# Designing a minibinder against a GyrI-like protein

The binder covers a surface formed by two helical stretches of the target and neighbouring strands and loops, where hydrophobic side chains lie beside many acidic ones. The target is a GyrI-like domain-containing protein from Clostridioides difficile, and the binder is a 74-residue minibinder that meets it with two helices. All structures and binding outcomes here are computed, not measured.

Target sequence: MKKIEKMCSMLRNVISTMEIHLNVNTEKIEIVNCEEEYLIATKIPEAVLTDEKTMLQGIGNHLQYCLLHDYNFHVGEIVLEKNIKQGIFRESYYYSLIKNKVDDERLFIKPKGNYAVMYHQGSYDSLYKTYQNMKNQLEEQGYHIVGNIYEEDLIDYLSEHNAENYIQKISIQVI

Starting binder: DEEEKEEIIKEFVEVLEEAAEEIIEVFDEQEEEEEDETEEEKEEKKRDKMKWLKIAFKMLAKWFAPMYNEELEQ

In silico complex, binder last:
Amino acid sequence: MKKIEKMCSMLRNVISTMEIHLNVNTEKIEIVNCEEEYLIATKIPEAVLTDEKTMLQGIGNHLQYCLLHDYNFHVGEIVLEKNIKQGIFRESYYYSLIKNKVDDERLFIKPKGNYAVMYHQGSYDSLYKTYQNMKNQLEEQGYHIVGNIYEEDLIDYLSEHNAENYIQKISIQVI
Amino acid sequence: DEEEKEEIIKEFVEVLEEAAEEIIEVFDEQEEEEEDETEEEKEEKKRDKMKWLKIAFKMLAKWFAPMYNEELEQ
Repeated sequence: MKKIEKMCSMLRNVISTMEIHLNVNTEKIEIVNCEEEYLIATKIPEAVLTDEKTMLQGIGNHLQYCLLHDYNFHVGEIVLEKNIKQGIFRESYYYSLIKNKVDDERLFIKPKGNYAVMYHQGSYDSLYKTYQNMKNQLEEQGYHIVGNIYEEDLIDYLSEHNAENYIQKISIQVI
Repeated sequence: DEEEKEEIIKEFVEVLEEAAEEIIEVFDEQEEEEEDETEEEKEEKKRDKMKWLKIAFKMLAKWFAPMYNEELEQ
């Protein structure tokens, strides 16, 4: 109880002072050649479709795992290609980037290759709309989207008064 | 002691979960329900609430995890 009250107060202070100008060109798609990257990925149960508490427990499980194994904390989401092909834009994994390949059952490989990267200024729009916009622009330039969607939130720029202005980084492989 | 470390981490994560729920509840109290809302509008608000709850948790975890790691190492 006392810990929760302290953390809430700290978060409110951070949110109220986070009006930091983000020097990122949003909505522009850049093609980046990426080396193979290693992730620690935690499978998401059906929490996204059921309730708020289950969603928090899923993210909490990932955080707990990273802290216990001394992985750097960072929480992104993966939407699997098989779901994208079915029109389902539900995340299947929470993930964190790690520096080196490890012998861990949660190891997930982000393939080497070219990635379309976009910084989307947050709104209440669904990932589906964002993906369709990226797909249209990329196909117009002669690219083909393949593989998973990797997304992360740039939370340093959120405040209680501009929640719609948060920045989301979206990456998807192209050929 | 690894058992003590795991218990401390578990408690920390539980506190973050509760804090995230409290923050979103405060935001929800400022939102008024409109009488003529469609079912589509209600579902959109639910999706937005879920999104902000997730973001609130990530913010709490990012800001407070280093502090807990420092406590564990002492």

Mutations are always in the binder. Each variant is built on and compared with the current lead, the best design so far, beginning with the starting binder.

## Variant 1: K10H

Problem: Lys10, in the binder's first helix, grazes target Gln64. How would K10H change predicted engagement with the target?

Solution: Predicted engagement is about the same, and the lead stays. His10 also just brushes Gln64, suggesting that this position contributes little.

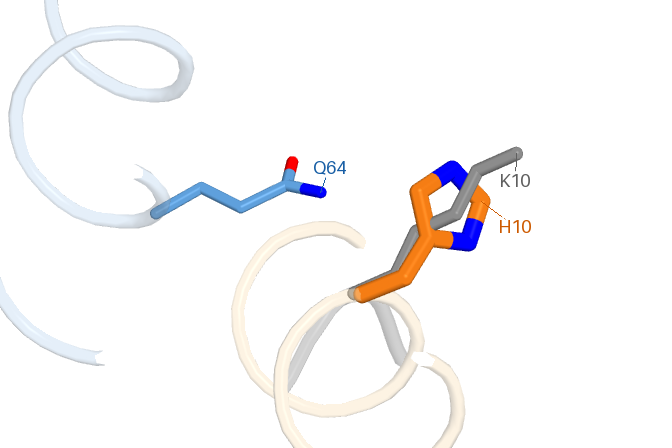
K10H beside target Gln64, with the old side chain gray, the new one orange and target residues blue. In every panel, a dashed line is a polar contact in that particular model; some don't hold up in repeat predictions, and the text doesn't count them.

## Variant 2: E44R and F64M

Problem: In the second helix, Glu44 skims target Tyr124, and Phe64 packs against target Met7 and Met10. Assess whether the E44R/F64M variant is likely to gain or lose affinity.

Solution: It is likely to gain affinity, and becomes the current lead. Arg44 makes no lasting target contact, while Met64 keeps Met7, which binder Trp63 now also reaches. Flexible methionine may let its neighbour settle in, but neither mutation can be credited separately.

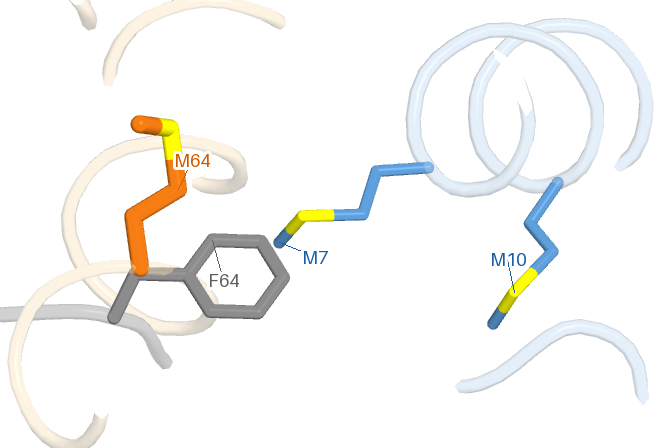
F64M with target Met7 and Met10.

## Variant 3: M59Q

Problem: Met59, in the second helix, lies against target Leu11, Val14, Ile155 and Leu158. Does M59Q leave predicted affinity intact?

Solution: No, predicted affinity drops sharply. Of those partners, Gln59 keeps only Ile155. Glutamine is similar in length to methionine, but its polar amide probably suits this hydrophobic pocket poorly.

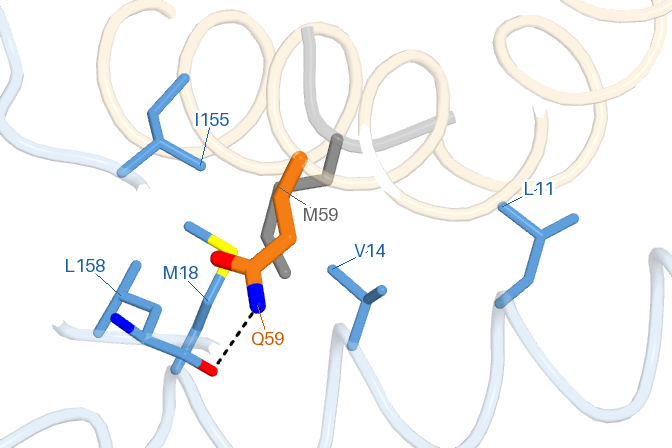
M59Q among target Leu11, Val14, Met18, Ile155 and Leu158.

## Variant 4: K49Q and A65V

Problem: In the second helix, Lys49 forms a salt bridge with target Glu52, and Ala65 lightly touches target Phe73. Predict the direction in which K49Q with A65V shifts affinity.

Solution: Downward; affinity likely falls a long way. Val65 packs against Phe73, but Gln49 has no stable partner, and binder Ile24 also loses Glu52. The missing salt bridge is a plausible cause, although valine, which favors helices less than alanine, may share the blame.

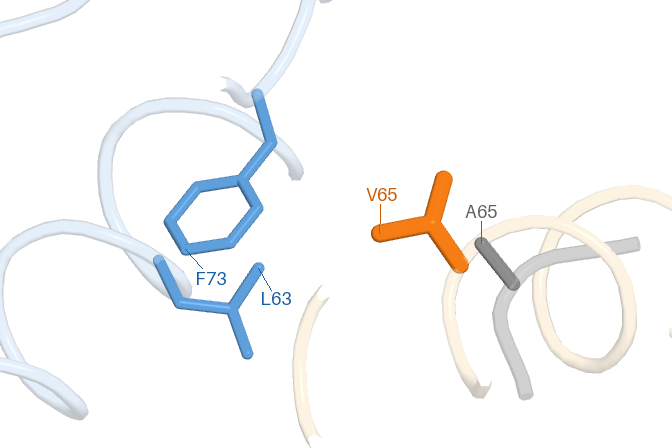
A65V with target Leu63 and Phe73.

## Variant 5: K51E

Problem: Lys51, in the second helix, hydrogen-bonds to target Ser123 and the backbone of Tyr124. How should the K51E variant rank against the current lead in predicted binding?

Solution: Below the lead. Glu51 loses both hydrogen bonds and sits near target Glu77, Glu91 and Glu151. The reversal probably costs twice, removing a donor and bringing like charges together.

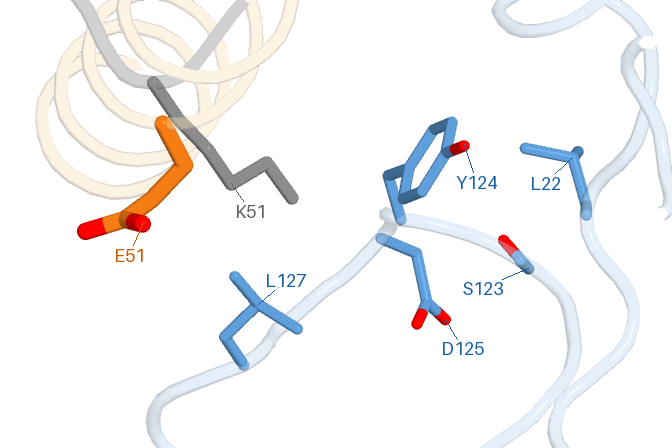
K51E near target Ser123, Tyr124 and Asp125.

## Variant 6: W52F and M59Q

Problem: Trp52, in the second helix, rests on target Ile15, Met18, Glu19 and Ser123; Met59 contacts target Leu11, Val14, Ile155 and Leu158. How would W52F with M59Q change engagement?

Solution: Modelled engagement weakens greatly. Phe52 keeps Ile15 but trades the rest for target His161 and Tyr166, and Gln59 retains only Ile155 and Leu158. M59Q alone produces a large drop, so the smaller ring's effect is unclear.

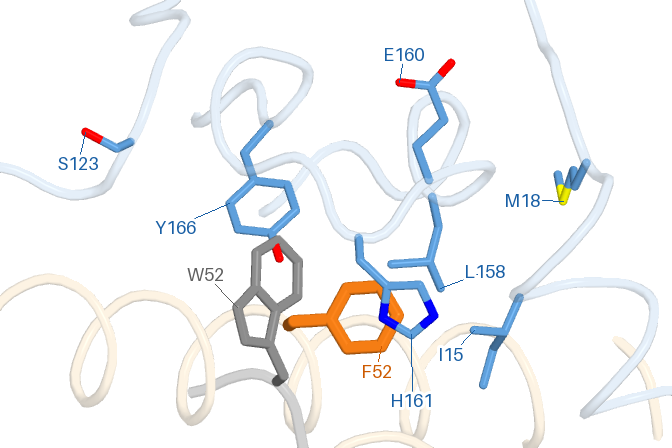
W52F with target Ile15, Met18, Ser123, His161 and Tyr166.

## Variant 7: I23L

Problem: Ile23, in the first helix, makes only glancing contact with target Cys8 and Leu11. Assess whether the I23L variant is likely to gain or lose affinity.

Solution: It is likely to gain affinity, and becomes the current lead, retaining E44R and F64M. Leu23 packs against both residues. Binder Phe27 also reaches target Arg12, and binder Trp52 hydrogen-bonds to target Glu19. Leucine branches farther from the backbone, which probably fits this patch better at the same size.

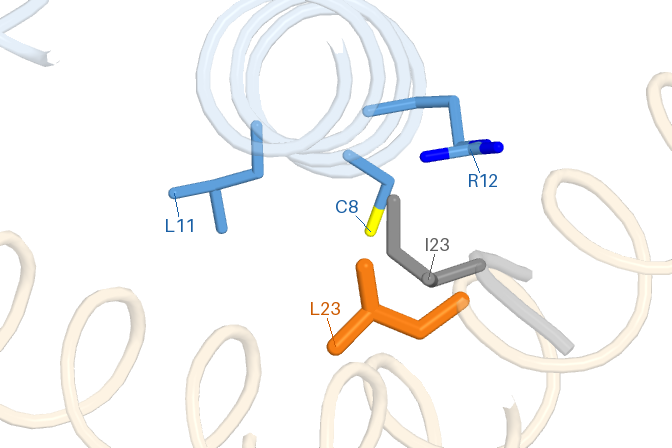
I23L with target Cys8, Leu11 and Arg12.

## Variant 8: I55R and K62N

Problem: In the second helix, Ile55 packs against target Asp153 and Tyr166. Lys62 hydrogen-bonds to target His74 and forms a salt bridge with Asp156. Does I55R with K62N leave predicted affinity intact?

Solution: No, it drops steeply, and the binder shifts position. Arg55 keeps both partners and adds a salt bridge to Asp153, but Asn62 only brushes target Phe73 and His74. The new ion pair apparently cannot offset the loss of the lysine's bonds, or arginine itself fits poorly.

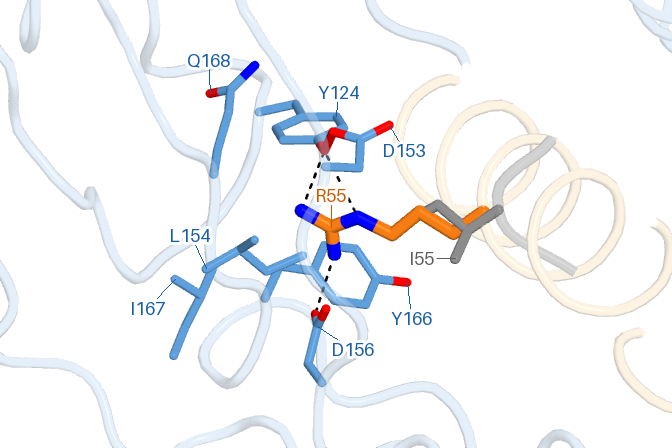
I55R near target Asp153, Asp156 and Tyr166.

## Variant 9: K62N and A65V

Problem: Lys62 bonds to target His74 and Asp156, and in this lead Ala65 rests against target Phe73. Predict the direction in which K62N with A65V shifts affinity.

Solution: Downward; affinity likely drops. Asn62 packs against target Ile155 instead, while Val65 adds target Leu67. Short, neutral asparagine probably cannot replace lysine's reach and charge, though the two mutations' effects are not separated.

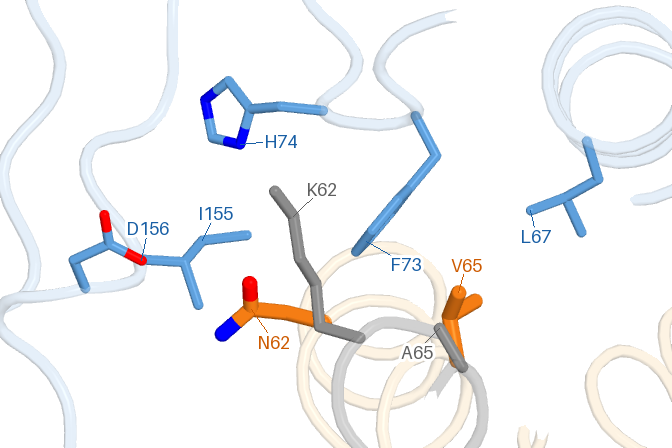
K62N and A65V with target Leu67, Phe73, His74, Ile155 and Asp156.

## Variant 10: M59Q and A65V

Problem: Met59 now contacts target Leu11, Met18, Ile155 and Leu158, and Ala65 contacts target Phe73. How should the M59Q/A65V variant rank against the current lead?

Solution: Below it in predicted binding. Gln59 loses Met18 and Ile155, and Val65 simply keeps Phe73. A polar group in the pocket is again the likely cost. The drop is milder than with M59Q alone, but the lead differs, so valine cannot be credited.

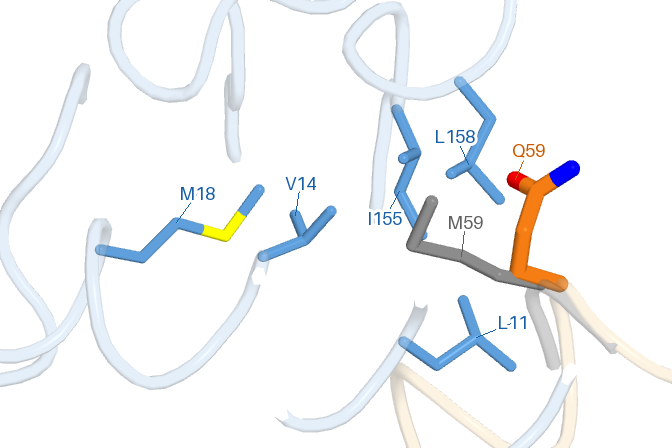
M59Q surrounded by target Leu11, Val14, Met18, Ile155 and Leu158.

## Variant 11: F12N and L16F

Problem: In the first helix, Phe12 packs against target Leu67, and Leu16 grazes target Leu63. How would F12N with L16F change engagement?

Solution: Predicted engagement weakens markedly, and the binder moves on the target. Asn12 leaves Leu67 and just touches target Lys3, while Phe16 packs against target Ile59, Gly60 and Leu63. Losing the ring at 12 may remove an anchor, or adding one at 16 may crowd the interface.

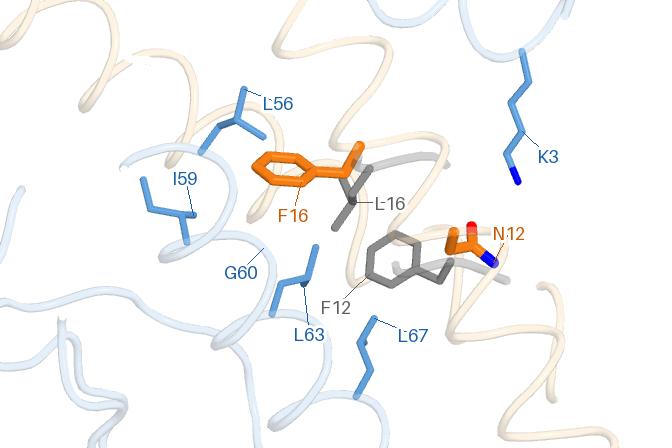
F12N and L16F with target Lys3, Ile59, Gly60, Leu63 and Leu67.

## Variant 12: D48E and A61K

Problem: In the second helix, Asp48 has no consistent target partner, and Ala61 skims target Leu63. Assess whether the D48E/A61K variant is likely to gain or lose affinity.

Solution: It is likely to lose affinity. Glu48 reaches target Tyr124, and Lys61 packs against target Leu63 and Phe73. Despite the added contact, a long, charged side chain may be unwelcome between these hydrophobic residues.

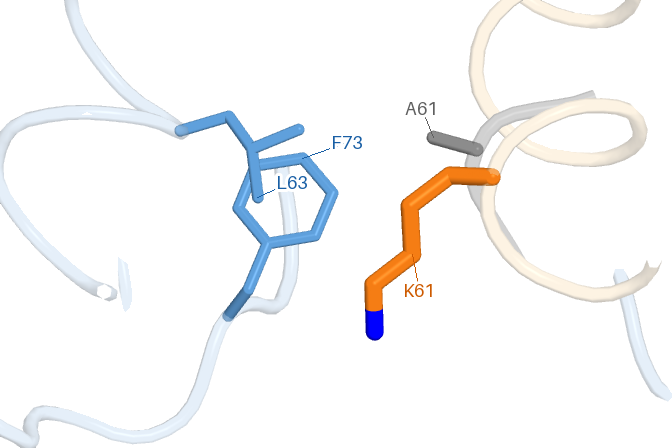
A61K with target Leu63 and Phe73.

## Variant 13: I55R and A61K

Problem: Ile55 lies against target Asp153 and Tyr166, and Ala61 sits just within reach of target Leu63. Does I55R with A61K leave predicted affinity intact?

Solution: No, predicted affinity falls steeply. The binder cannot be placed reliably, so contacts offer no explanation. Two long, positive side chains may simply be too much for this face of the helix.

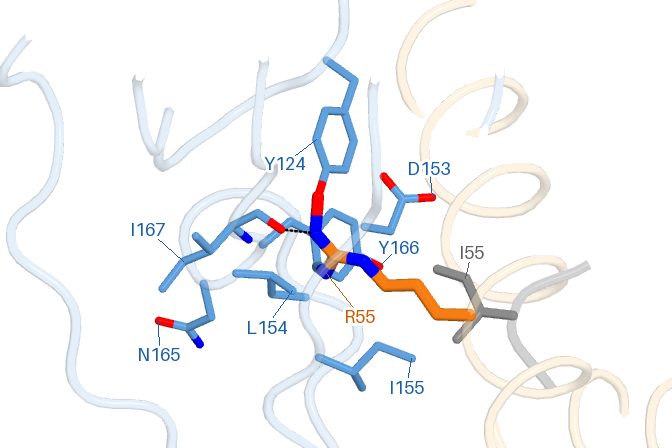
I55R with target Asp153, Ile155 and Tyr166.

## Variant 14: A61K

Problem: Ala61 has only its light contact with target Leu63. Predict the direction in which A61K alone shifts affinity.

Solution: Downward; affinity likely drops by a wide margin. Lys61 again lies against target Leu63 and Phe73, and binder Glu21 loses its salt bridge to target Lys53. This isolates lysine as unfavorable, probably through bulk or poorly solvated charge. The milder drop in variant 12 hints that D48E partly compensates.

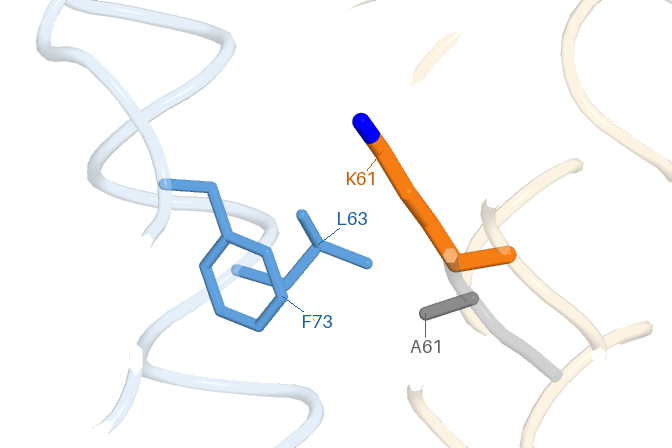
A61K, as a single mutation, beside target Leu63 and Phe73.

## Variant 15: E21L and M59Q

Problem: Glu21, in the first helix, forms a salt bridge with target Lys53; Met59 contacts target Leu11, Met18, Ile155 and Leu158. How should the E21L/M59Q variant rank against the current lead?

Solution: Far below it in predicted binding, with the binder displaced. Leu21 packs against target Lys53 and Leu56 but cannot form the salt bridge, and Gln59 keeps only Leu158. M59Q could account for the loss, leaving E21L's effect uncertain.

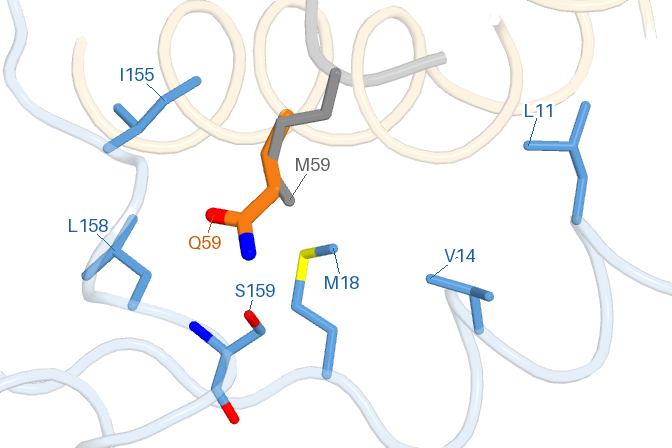
M59Q near target Leu11, Met18, Ile155 and Leu158.

## What this target wants from a binder

The best design is variant 7, carrying I23L, E44R and F64M. Its interface is confidently modelled, and its predicted binding is far better than the starting binder's.

Final binder: DEEEKEEIIKEFVEVLEEAAEELIEVFDEQEEEEEDETEEEKERKKRDKMKWLKIAFKMLAKWMAPMYNEELEQ

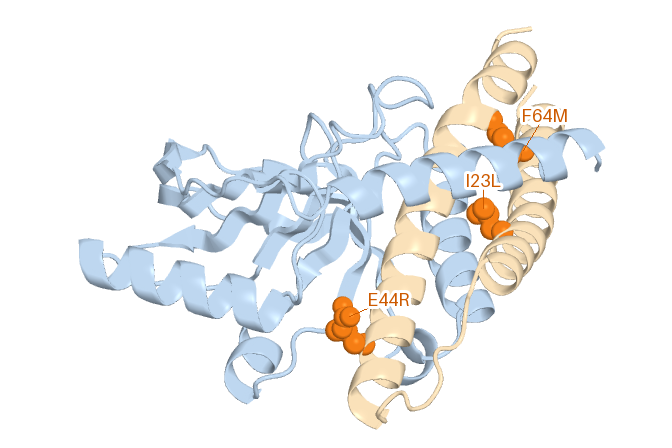
The final complex, with the target pale blue, the binder pale orange and side chains that differ from the start as orange spheres.

The predictions favor a hydrophobic centre. Single mutations support methionine at binder position 59, against target Leu11, Met18, Ile155 and Leu158; leucine at 23, against Cys8 and Leu11; and alanine rather than lysine at 61. Binder Phe12 on target Leu67 and Trp52 around target Ile15 and Met18 also look worth keeping, as do Ile55 and the Arg44/Met64 pair, though these are only changed in combination.

Beside that centre, the predictions favor lysines along the second helix. Binder Lys51 donates hydrogen bonds to target Ser123 and Tyr124, and Lys49 and Lys62 pair with target Glu52 and Asp156. Binder Lys54 and Lys58, both untested, form salt bridges with the target's Glu77, Glu91 and Asp153 cluster.

The predictions disfavor a polar residue at 59, negative charge at 51 and a long, charged side chain at 61. Every variant containing A65V, I55R or K62N also falls behind, even where it adds contacts, so complementary shape and charge appear to matter more than touching more of the target.